Engineer: The target is a stress responsive A/B barrel domain protein from Actinomycetes: MIYHGIRFTIRPDVSRTEAEAVLERMLEGCRRMVPSRTGVLGRDFGGEYEYGAVAVFEDLESYERMLNDPAYLEVDLIGLPLVDKFTSFDITDDPDPEFGAKLAEIHRRRWDKLPDLTRLVANLDEYTDSAAAGPVREPTAFGGQPAAARSGSSPSAAG

The starting design is a 65-residue minibinder: GFREAMEKALELEEKLKREHPDVEHIKVAAFRDKTKEGIKIGYLVYVEGELKEYPEEEFLKLLNQ

The two are predicted to dock like this:
């Protein structure tokens, strides 16, 4: 199982009414891609973010199929122009030691197909994702962590 | 401003949907492009699996065709 999540803030110059309208359009887009019971999009609590979403996938094949769905791109195109801070994460119980590398390769293939998509994220005040975590370290059980990720400021279960 | 840019993006999207009724996925988005010279408006146009960036001047030509 793979839990793909995003957490984000809306730019201060976007009204509450407009933000809620965008969230509704994003939710509609998500319903077209996946069964309505397999994810959530809503308010985020316990950190610096305001909204978030989680989607659940059985494996990397279904994950890549969703990531490359044109409906997923439409959700990015609707939402990212209004976002201030954005992070995404992937959590899995898959024991494959190559899982992180396979996940990163999926994201790399998407960027290669849609190079102009980077324009939406280049101007965000903060953007992170699970595939762009800096230099790759040698694999260990569940992959190695960067030194910054092991500092006293990591990790938050309330996150 | 950016709100006007979002309205123009929706206008082109509607135009493209009318011109290409057999295309399932058409989306137009506006974005803020931070440059050394300041913040500029840019546009992304998605049609039939292709995503292309347009500077504002080129975008307005598409909109007015």
């Amino acid at each position: 199982m793979i839990y793909h999540g995003i957490r984000f803030t809306i730019r201060p110059d976007v009204s509450r009414t407009e933000a809620e309208a965008v969230l509704e359009r994003m939710l509609e887009g998500c319903r077209r891609m996946v069964p309505s019971r397999t994810g959530v999009l809503g308010r985020d609590f316990g950190g610096e973010y305001e909204y978030g979403a989680v989607a659940v996938f059985e494996d990397l094949e279904s994950y890549e199929r969703m990531l490359n769905d044109p409906a997923y791109l439409e959700v990015d195109l609707i939402g990212l122009p209004l976002v201030d801070k954005f992070t995404s994460f992937d959590i899995t119980d898959d024991p494959d030691p190559e899982f992180g590398a396979k996940l990163a390769e999926i994201h790399r293939r998407r960027w290669d197909k849609l190079p102009d998509l980077t324009r939406l994220v280049a101007n965000l005040d903060e953007y992170t994702d699970s595939a762009a975590a800096g230099p790759v370290r040698e694999p260990t059980a569940f992959g190695g962590q960067p030194a910054a990720a092991r500092s006293g400021s990591s990790p938050s279960a309330a996150g | 401003g950016f709100r006007e840019a979002m309205e123009k993006a929706l206008e082109l999207e509607e135009k493209l949907k009318r011109e290409h009724p057999d295309v399932e996925h058409i989306k137009v988005a506006a974005f803020r492009d931070k440059t050394k010279e300041g913040i500029k408006i840019g546009y992304l146009v998605y049609v039939e699996g292709e995503l292309k960036e347009y500077p504002e001047e080129e975008f307005l030509k598409l909109l007015n065709q």

Where do they meet?

Analyst: Mostly where the binder's strands lie across target helices. Binder A29, L44, Y46 and L51 cover a nonpolar patch of target P70, L73, L77, L117 and L120. Around it, the binder meets charged target residues, including D13, E18, E74, D116 and R119. Every structure and outcome here is computed, and none is measured.

Engineer: With the starting binder as the reference, is binding lower or higher after M6A and L44I?

Analyst: Far lower, by prediction. Binder M6, in the first helix, rests on target L82, and second-strand L44 on target L77, D116 and L120. The variant has no reliable placement, so shortening one side chain or moving the other's branch could be responsible.

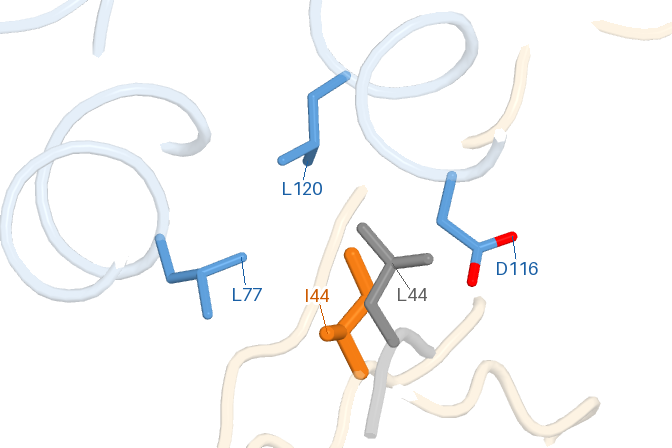
L44I beside target L77, D116 and L120, with the old side chain gray, the new one orange and target residues blue. In every panel, a dashed line is a polar contact in that particular model; some don't hold up in repeat predictions, and the text doesn't count them.

Engineer: Stronger or weaker with F31W and G49F?

Analyst: Much weaker, as modelled. Binder F31, on the first strand, lies against target R119, while loop residue G49 grazes target L114. Both replacements add bulk and may crowd the fit, but the new pose is too uncertain to tell.

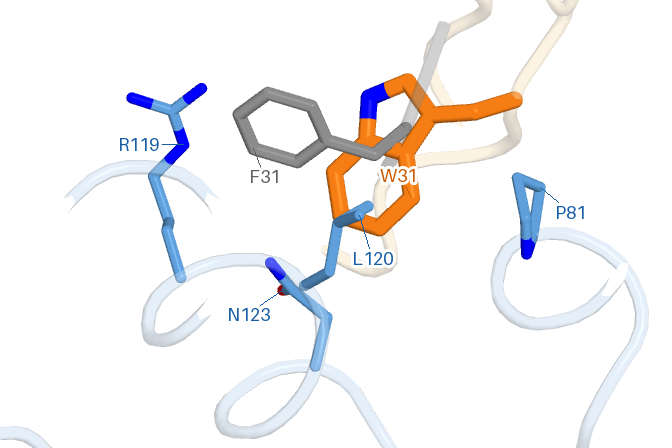
F31W with target P81, R119, L120 and N123.

Engineer: Verdict on M6I with D33S?

Analyst: Predicted to be highly detrimental, with no dependable pose. Serine cannot keep the salt bridge from first-strand D33 to target R119, and branched isoleucine may fit target L82 less well than flexible methionine. Their effects cannot be separated.

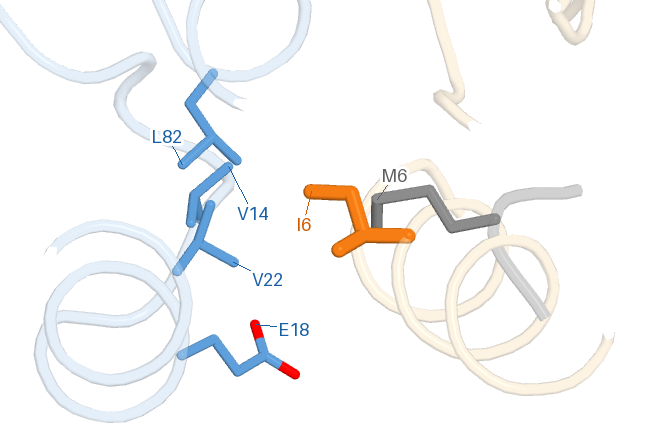
M6I with target V14, E18, V22 and L82.

Engineer: I'm deciding whether to order the A29I, K34Q, Y46V variant. Better or worse than the reference?

Analyst: Far worse; expected binding drops and the placement becomes unclear. On the binder's strands, A29 meets target L77, K34 engages target N123 and D125, and Y46 covers target P70 and L73. Crowding, a lost charge or a lost ring could each contribute.

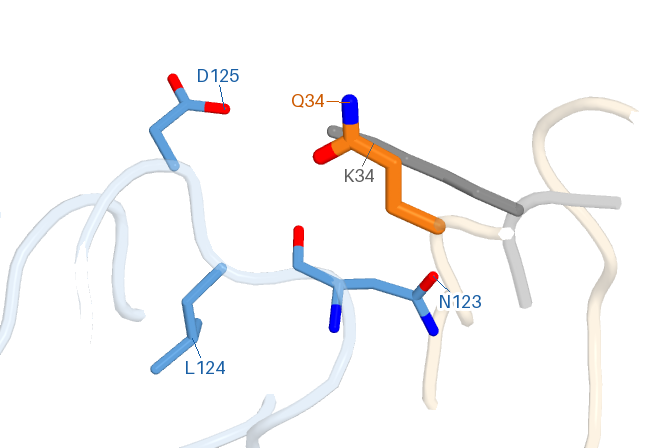
K34Q laid onto the earlier design's pose, with target N123, L124 and D125.

Engineer: Any binding penalty from A29P, R32N and L51M?

Analyst: Yes, a large predicted one, and no trustworthy pose. Proline lacks a backbone NH and may disrupt the first strand beside target L77. Asparagine cannot reproduce binder R32's salt bridge to target D13. Third-strand L51 sits against target L77, D116 and L117, where methionine's effect is unresolved.

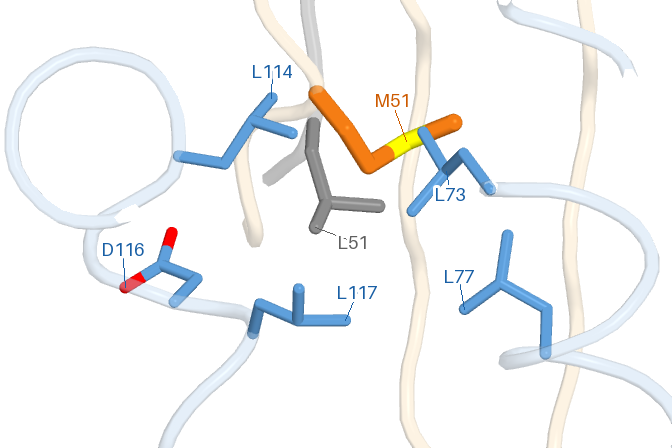
L51M laid onto the earlier design's pose, with target L77, D116 and L117.

Engineer: Is binding lower or higher after Y46F and K52D?

Analyst: Lower in the prediction, with an uncertain pose. The binder ring beside target P70 and L73 loses its hydroxyl, and third-strand position 52, which brushes target D116, turns negative. Repulsion from that aspartate is plausible, though either replacement could be responsible.

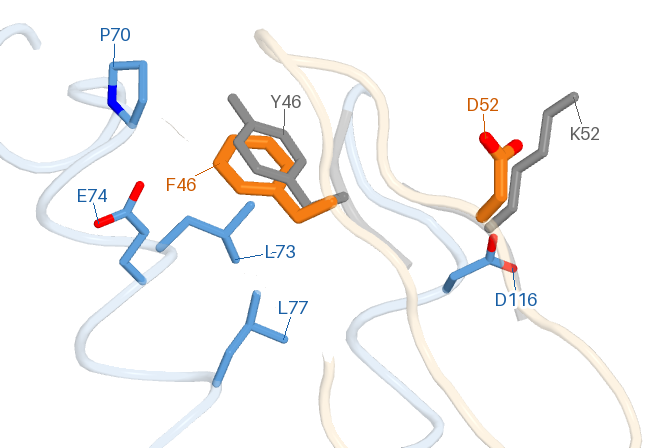
Y46F and K52D with target P70, L73, E74, L77 and D116.

Engineer: Pick the word for K17R with E48K: stronger or weaker?

Analyst: Stronger, as computed, so this becomes the reference. Neither helix position 17 nor loop position 48 holds a steady target contact, before or after. Elsewhere, binder F2 gains packing against target L82, and binder H25 against target A71 and E74. The benefit seems indirect, and the contacts do not reveal its cause.

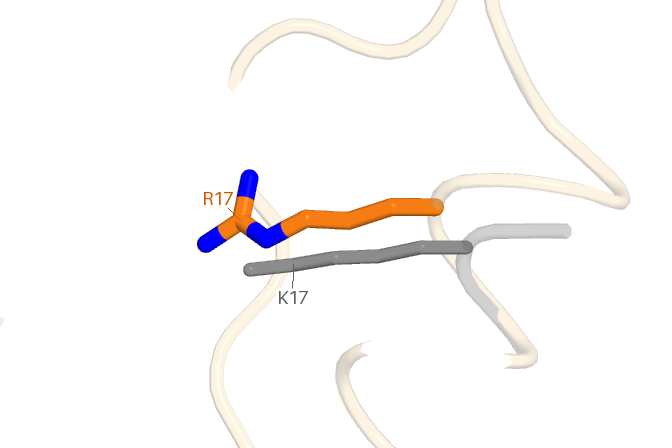
K17R, with no target residue close enough to be drawn.

Engineer: Verdict on F31Q, K34L and E53Y?

Analyst: Strongly detrimental to predicted binding, leaving no credible pose. The binder gives up F31's ring against target R119 and L120, K34's side-chain hydrogen bond to the backbone of target N123, and third-strand E53's salt bridge to target R119. No single replacement can take the blame.

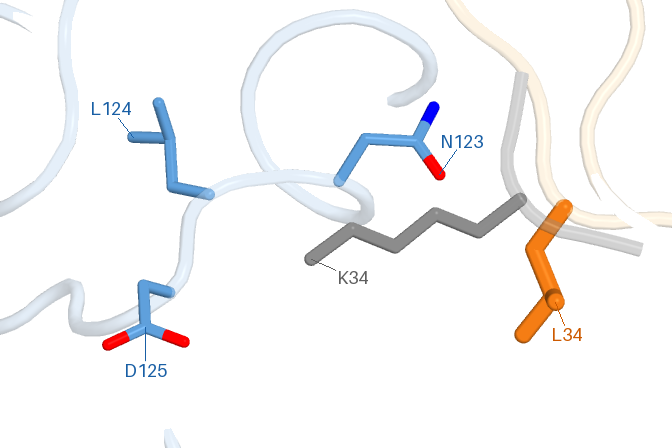
K34L laid onto the earlier design's pose, with target N123, L124 and D125.

Engineer: Suppose I order R3M, L10M and D33N together. Better or worse?

Analyst: Worse; modelled binding drops. In the binder's helix, M3 still touches target E18 but loses the salt bridge, and position 10 still only skims target R25. Binder N33 loses the bridge to target R119 and just reaches N123. The lost charge pairs are a likely cause, though binder H25 also loses packing on target E74, while binder F31 gains target P81.

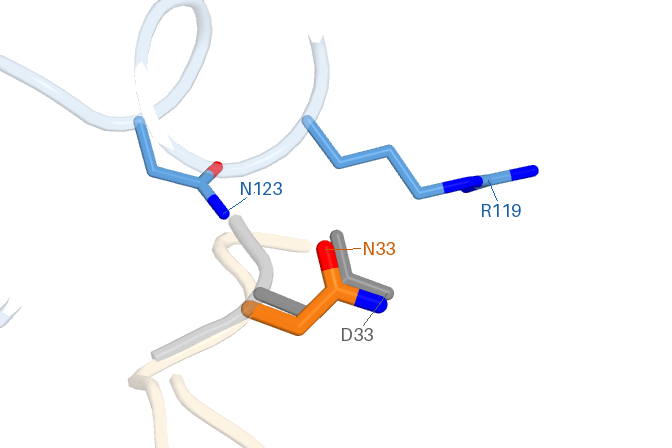
D33N with target R119 and N123.

Engineer: Any penalty from D33E and K52I?

Analyst: Yes, a penalty is predicted. Binder E33 keeps the bridge to target R119, and position 52 remains marginal to target D116. However, binder K34 loses its hydrogen bond to the backbone of target N123. The longer acid may disturb its neighbour, but K52I could also contribute.

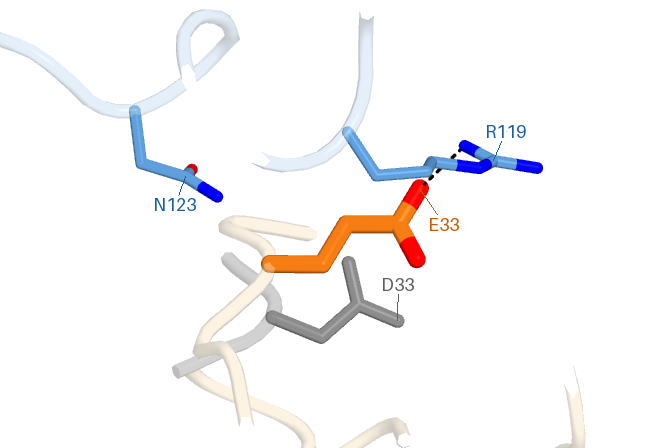
D33E with target R119 and N123.

Engineer: Lower or higher binding after F2Y and E53Y?

Analyst: Higher, by prediction, and both carry into the new reference. Helix position 2 stays against target L82. Binder Y53 gives up the salt bridge to target R119 but keeps the backbone hydrogen bond to target D116 and packs against both. Removing a negative charge beside that aspartate may help, though this variant does not isolate it. Binder F31 also picks up target P81.

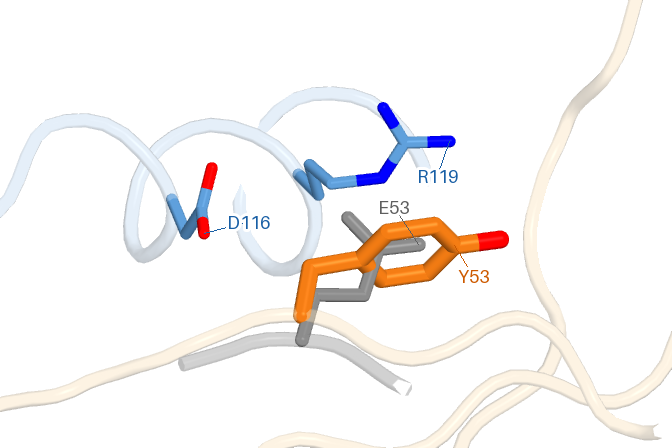
E53Y with target D116 and R119.

Engineer: Stronger or weaker with Y2A, A30E and K52I?

Analyst: Far weaker, as modelled. Binder A2 no longer holds target L82, while positions 30 and 52 still only graze target P81 and D116, respectively. Losing the ring may matter, as may placing a first-strand charge near a nonpolar patch.

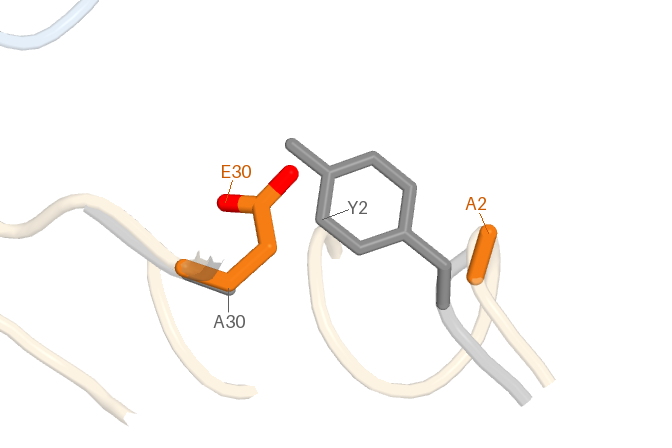
Y2A and A30E, with the old binder laid onto the new pose and no target residue close enough to be drawn.

Engineer: Verdict on R3E with E7K?

Analyst: Neutral for predicted binding, so the reference stays. Binder R3 has no steady hold on target E18 in this reference, and neither helix position keeps a target contact before or after. That probably explains why the charge reversals are tolerated.

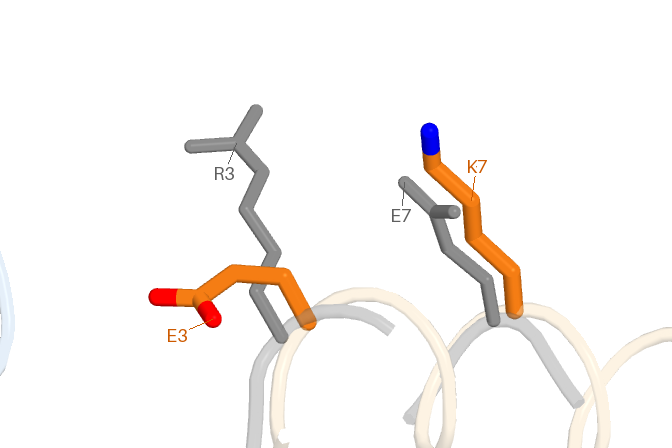
R3E and E7K, with no target residue close enough to be drawn.

Engineer: I'm considering ordering Y2F, K36E and V47H together. Better or worse?

Analyst: Better; expected binding improves, making this the reference. Restored F2 only brushes target P81 and L82, and loop position 36 and strand position 47 remain without steady contacts. Binder F31 leaves target R119 and gains L77, L80 and L117, while binder L44 loses target D116 and binder L51 loses target L117. A ring among leucines plausibly helps, but which replacement brings that about is unclear.

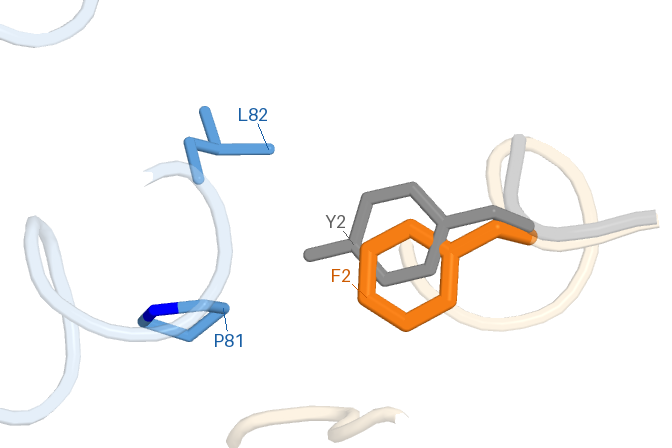
Y2F with target P81 and L82.

Engineer: Any penalty from E24D and Y46R?

Analyst: Yes, a large computed penalty. Binder R46 keeps target P70 and L73, adding L77 and a hydrogen bond to P70's backbone. But in the binder's loop, position 24 loses its faint touch on target E74, and H25 loses its packing on target A71 and E74 and its hydrogen bond to the latter. Those losses may outweigh the gains, which include renewed contacts for binder F31, L44 and L51.

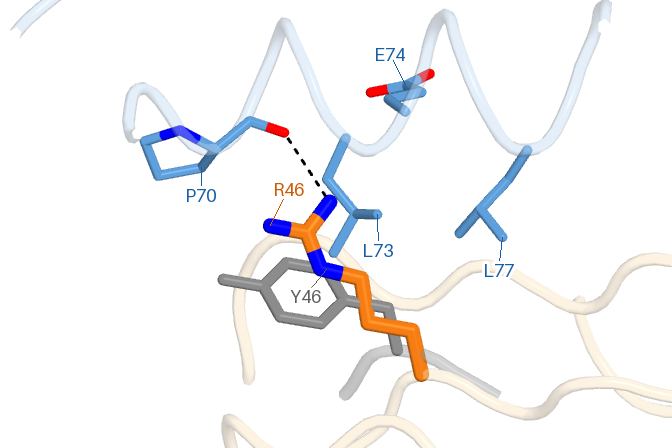
Y46R with target P70, L73, E74 and L77.

Engineer: Is binding lower or higher after F2I and H25K?

Analyst: Much lower, in the prediction. Binder H25 nestles against target P70, A71 and E74, hydrogen bonding to the last. Lysine loses all that and sits near the like charge of target R32. This looks costly, though binder I2 also lacks steady contact and binder F31 loses target L117.

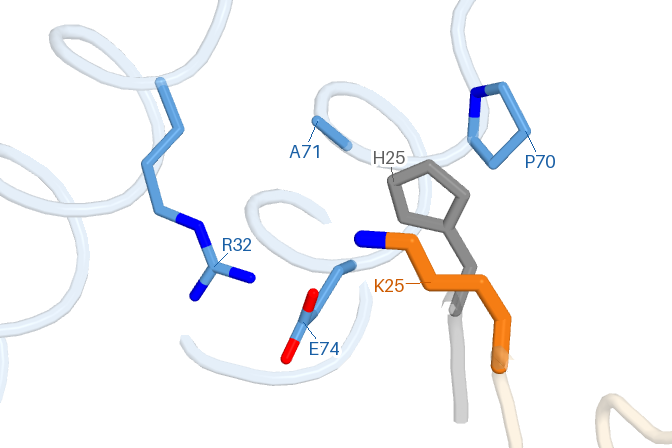
H25K with target R32, P70, A71 and E74.

Engineer: Stronger or weaker with K27D, F31E and D33R?

Analyst: Predicted to be far weaker, with no settled pose. On the first strand, K27 stretches along target E74, L77 and I78, a reach aspartate lacks. Binder E31 would put a charge among the target's leucines, and binder R33 would face target R119 with a like charge in place of a salt bridge. Any of these could hurt.

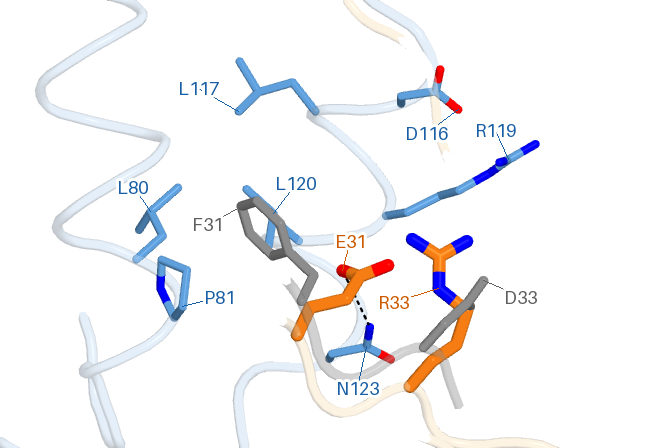
F31E and D33R with target L80, P81, L117, R119 and L120.

Engineer: Verdict on I26F with Y46G?

Analyst: Very detrimental to modelled binding. Binder F26, in a loop, turns a slight touch on target E74 into a backbone hydrogen bond, but G46 only skims target L73 and L77. Binder F31 also trades target L77, L80 and L117 for R119. Despite some new contacts elsewhere, removing the tyrosine probably leaves the nonpolar patch poorly covered.

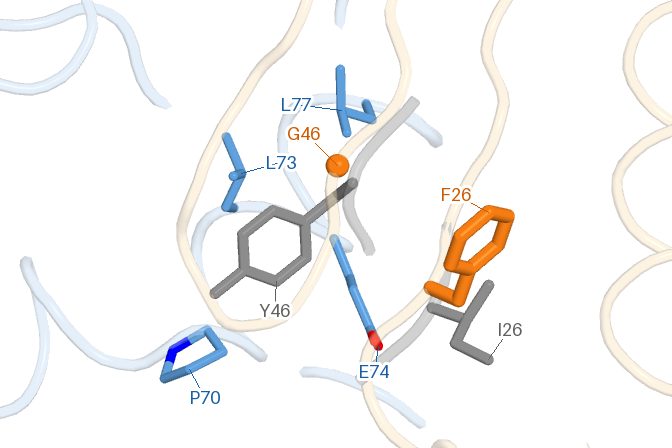
Y46G and I26F with target P70, L73, E74 and L77.

Engineer: Which design is best overall?

Analyst: The one carrying K17R, K36E, V47H, E48K and E53Y, with position 2 back to phenylalanine. Its interface is confidently modelled, and its predicted binding is far better than the start's: GFREAMEKALELEEKLRREHPDVEHIKVAAFRDKTEEGIKIGYLVYHKGELKYYPEEEFLKLLNQ

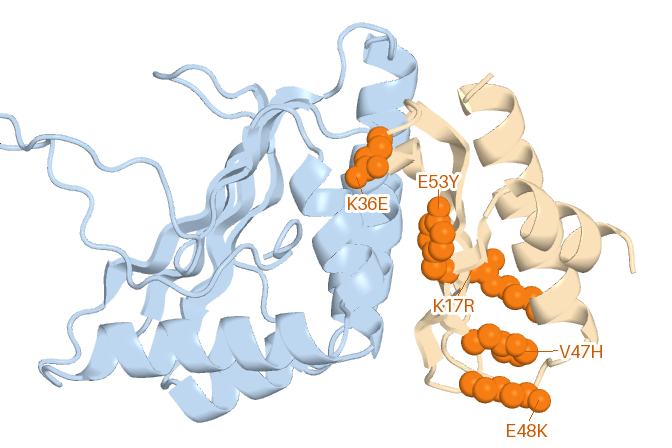
The final complex, with the target pale blue, the binder pale orange and side chains that differ from the start as orange spheres.

Engineer: What does this target want from a binder?

Analyst: The predictions favor a nonpolar centre, with binder A29, F31, L44 and L51 around target L77, and F31 also reaching target L80, P81, L117 and L120. Beside it, they favor the rings of binder H25 and Y46 against target P70 and its neighbours, with H25 hydrogen bonding to target E74 and the long chain of binder K27 alongside.

At the rim, they favor complementary charges: binder D33 with target R119, binder R32 with target D13 and, less consistently, binder R3 with target E18. Uncharged binder Y53 appears to suit the spot beside target D116, while binder M6 and K34 cover target L82 and N123.

They argue against shrinking position 46, putting polar or charged side chains at 31, or disturbing the loop around H25. Positions away from the interface deserve attention too, since replacements there accompany better predicted packing. Every variant combines replacements, so each preference for a single position remains an inference.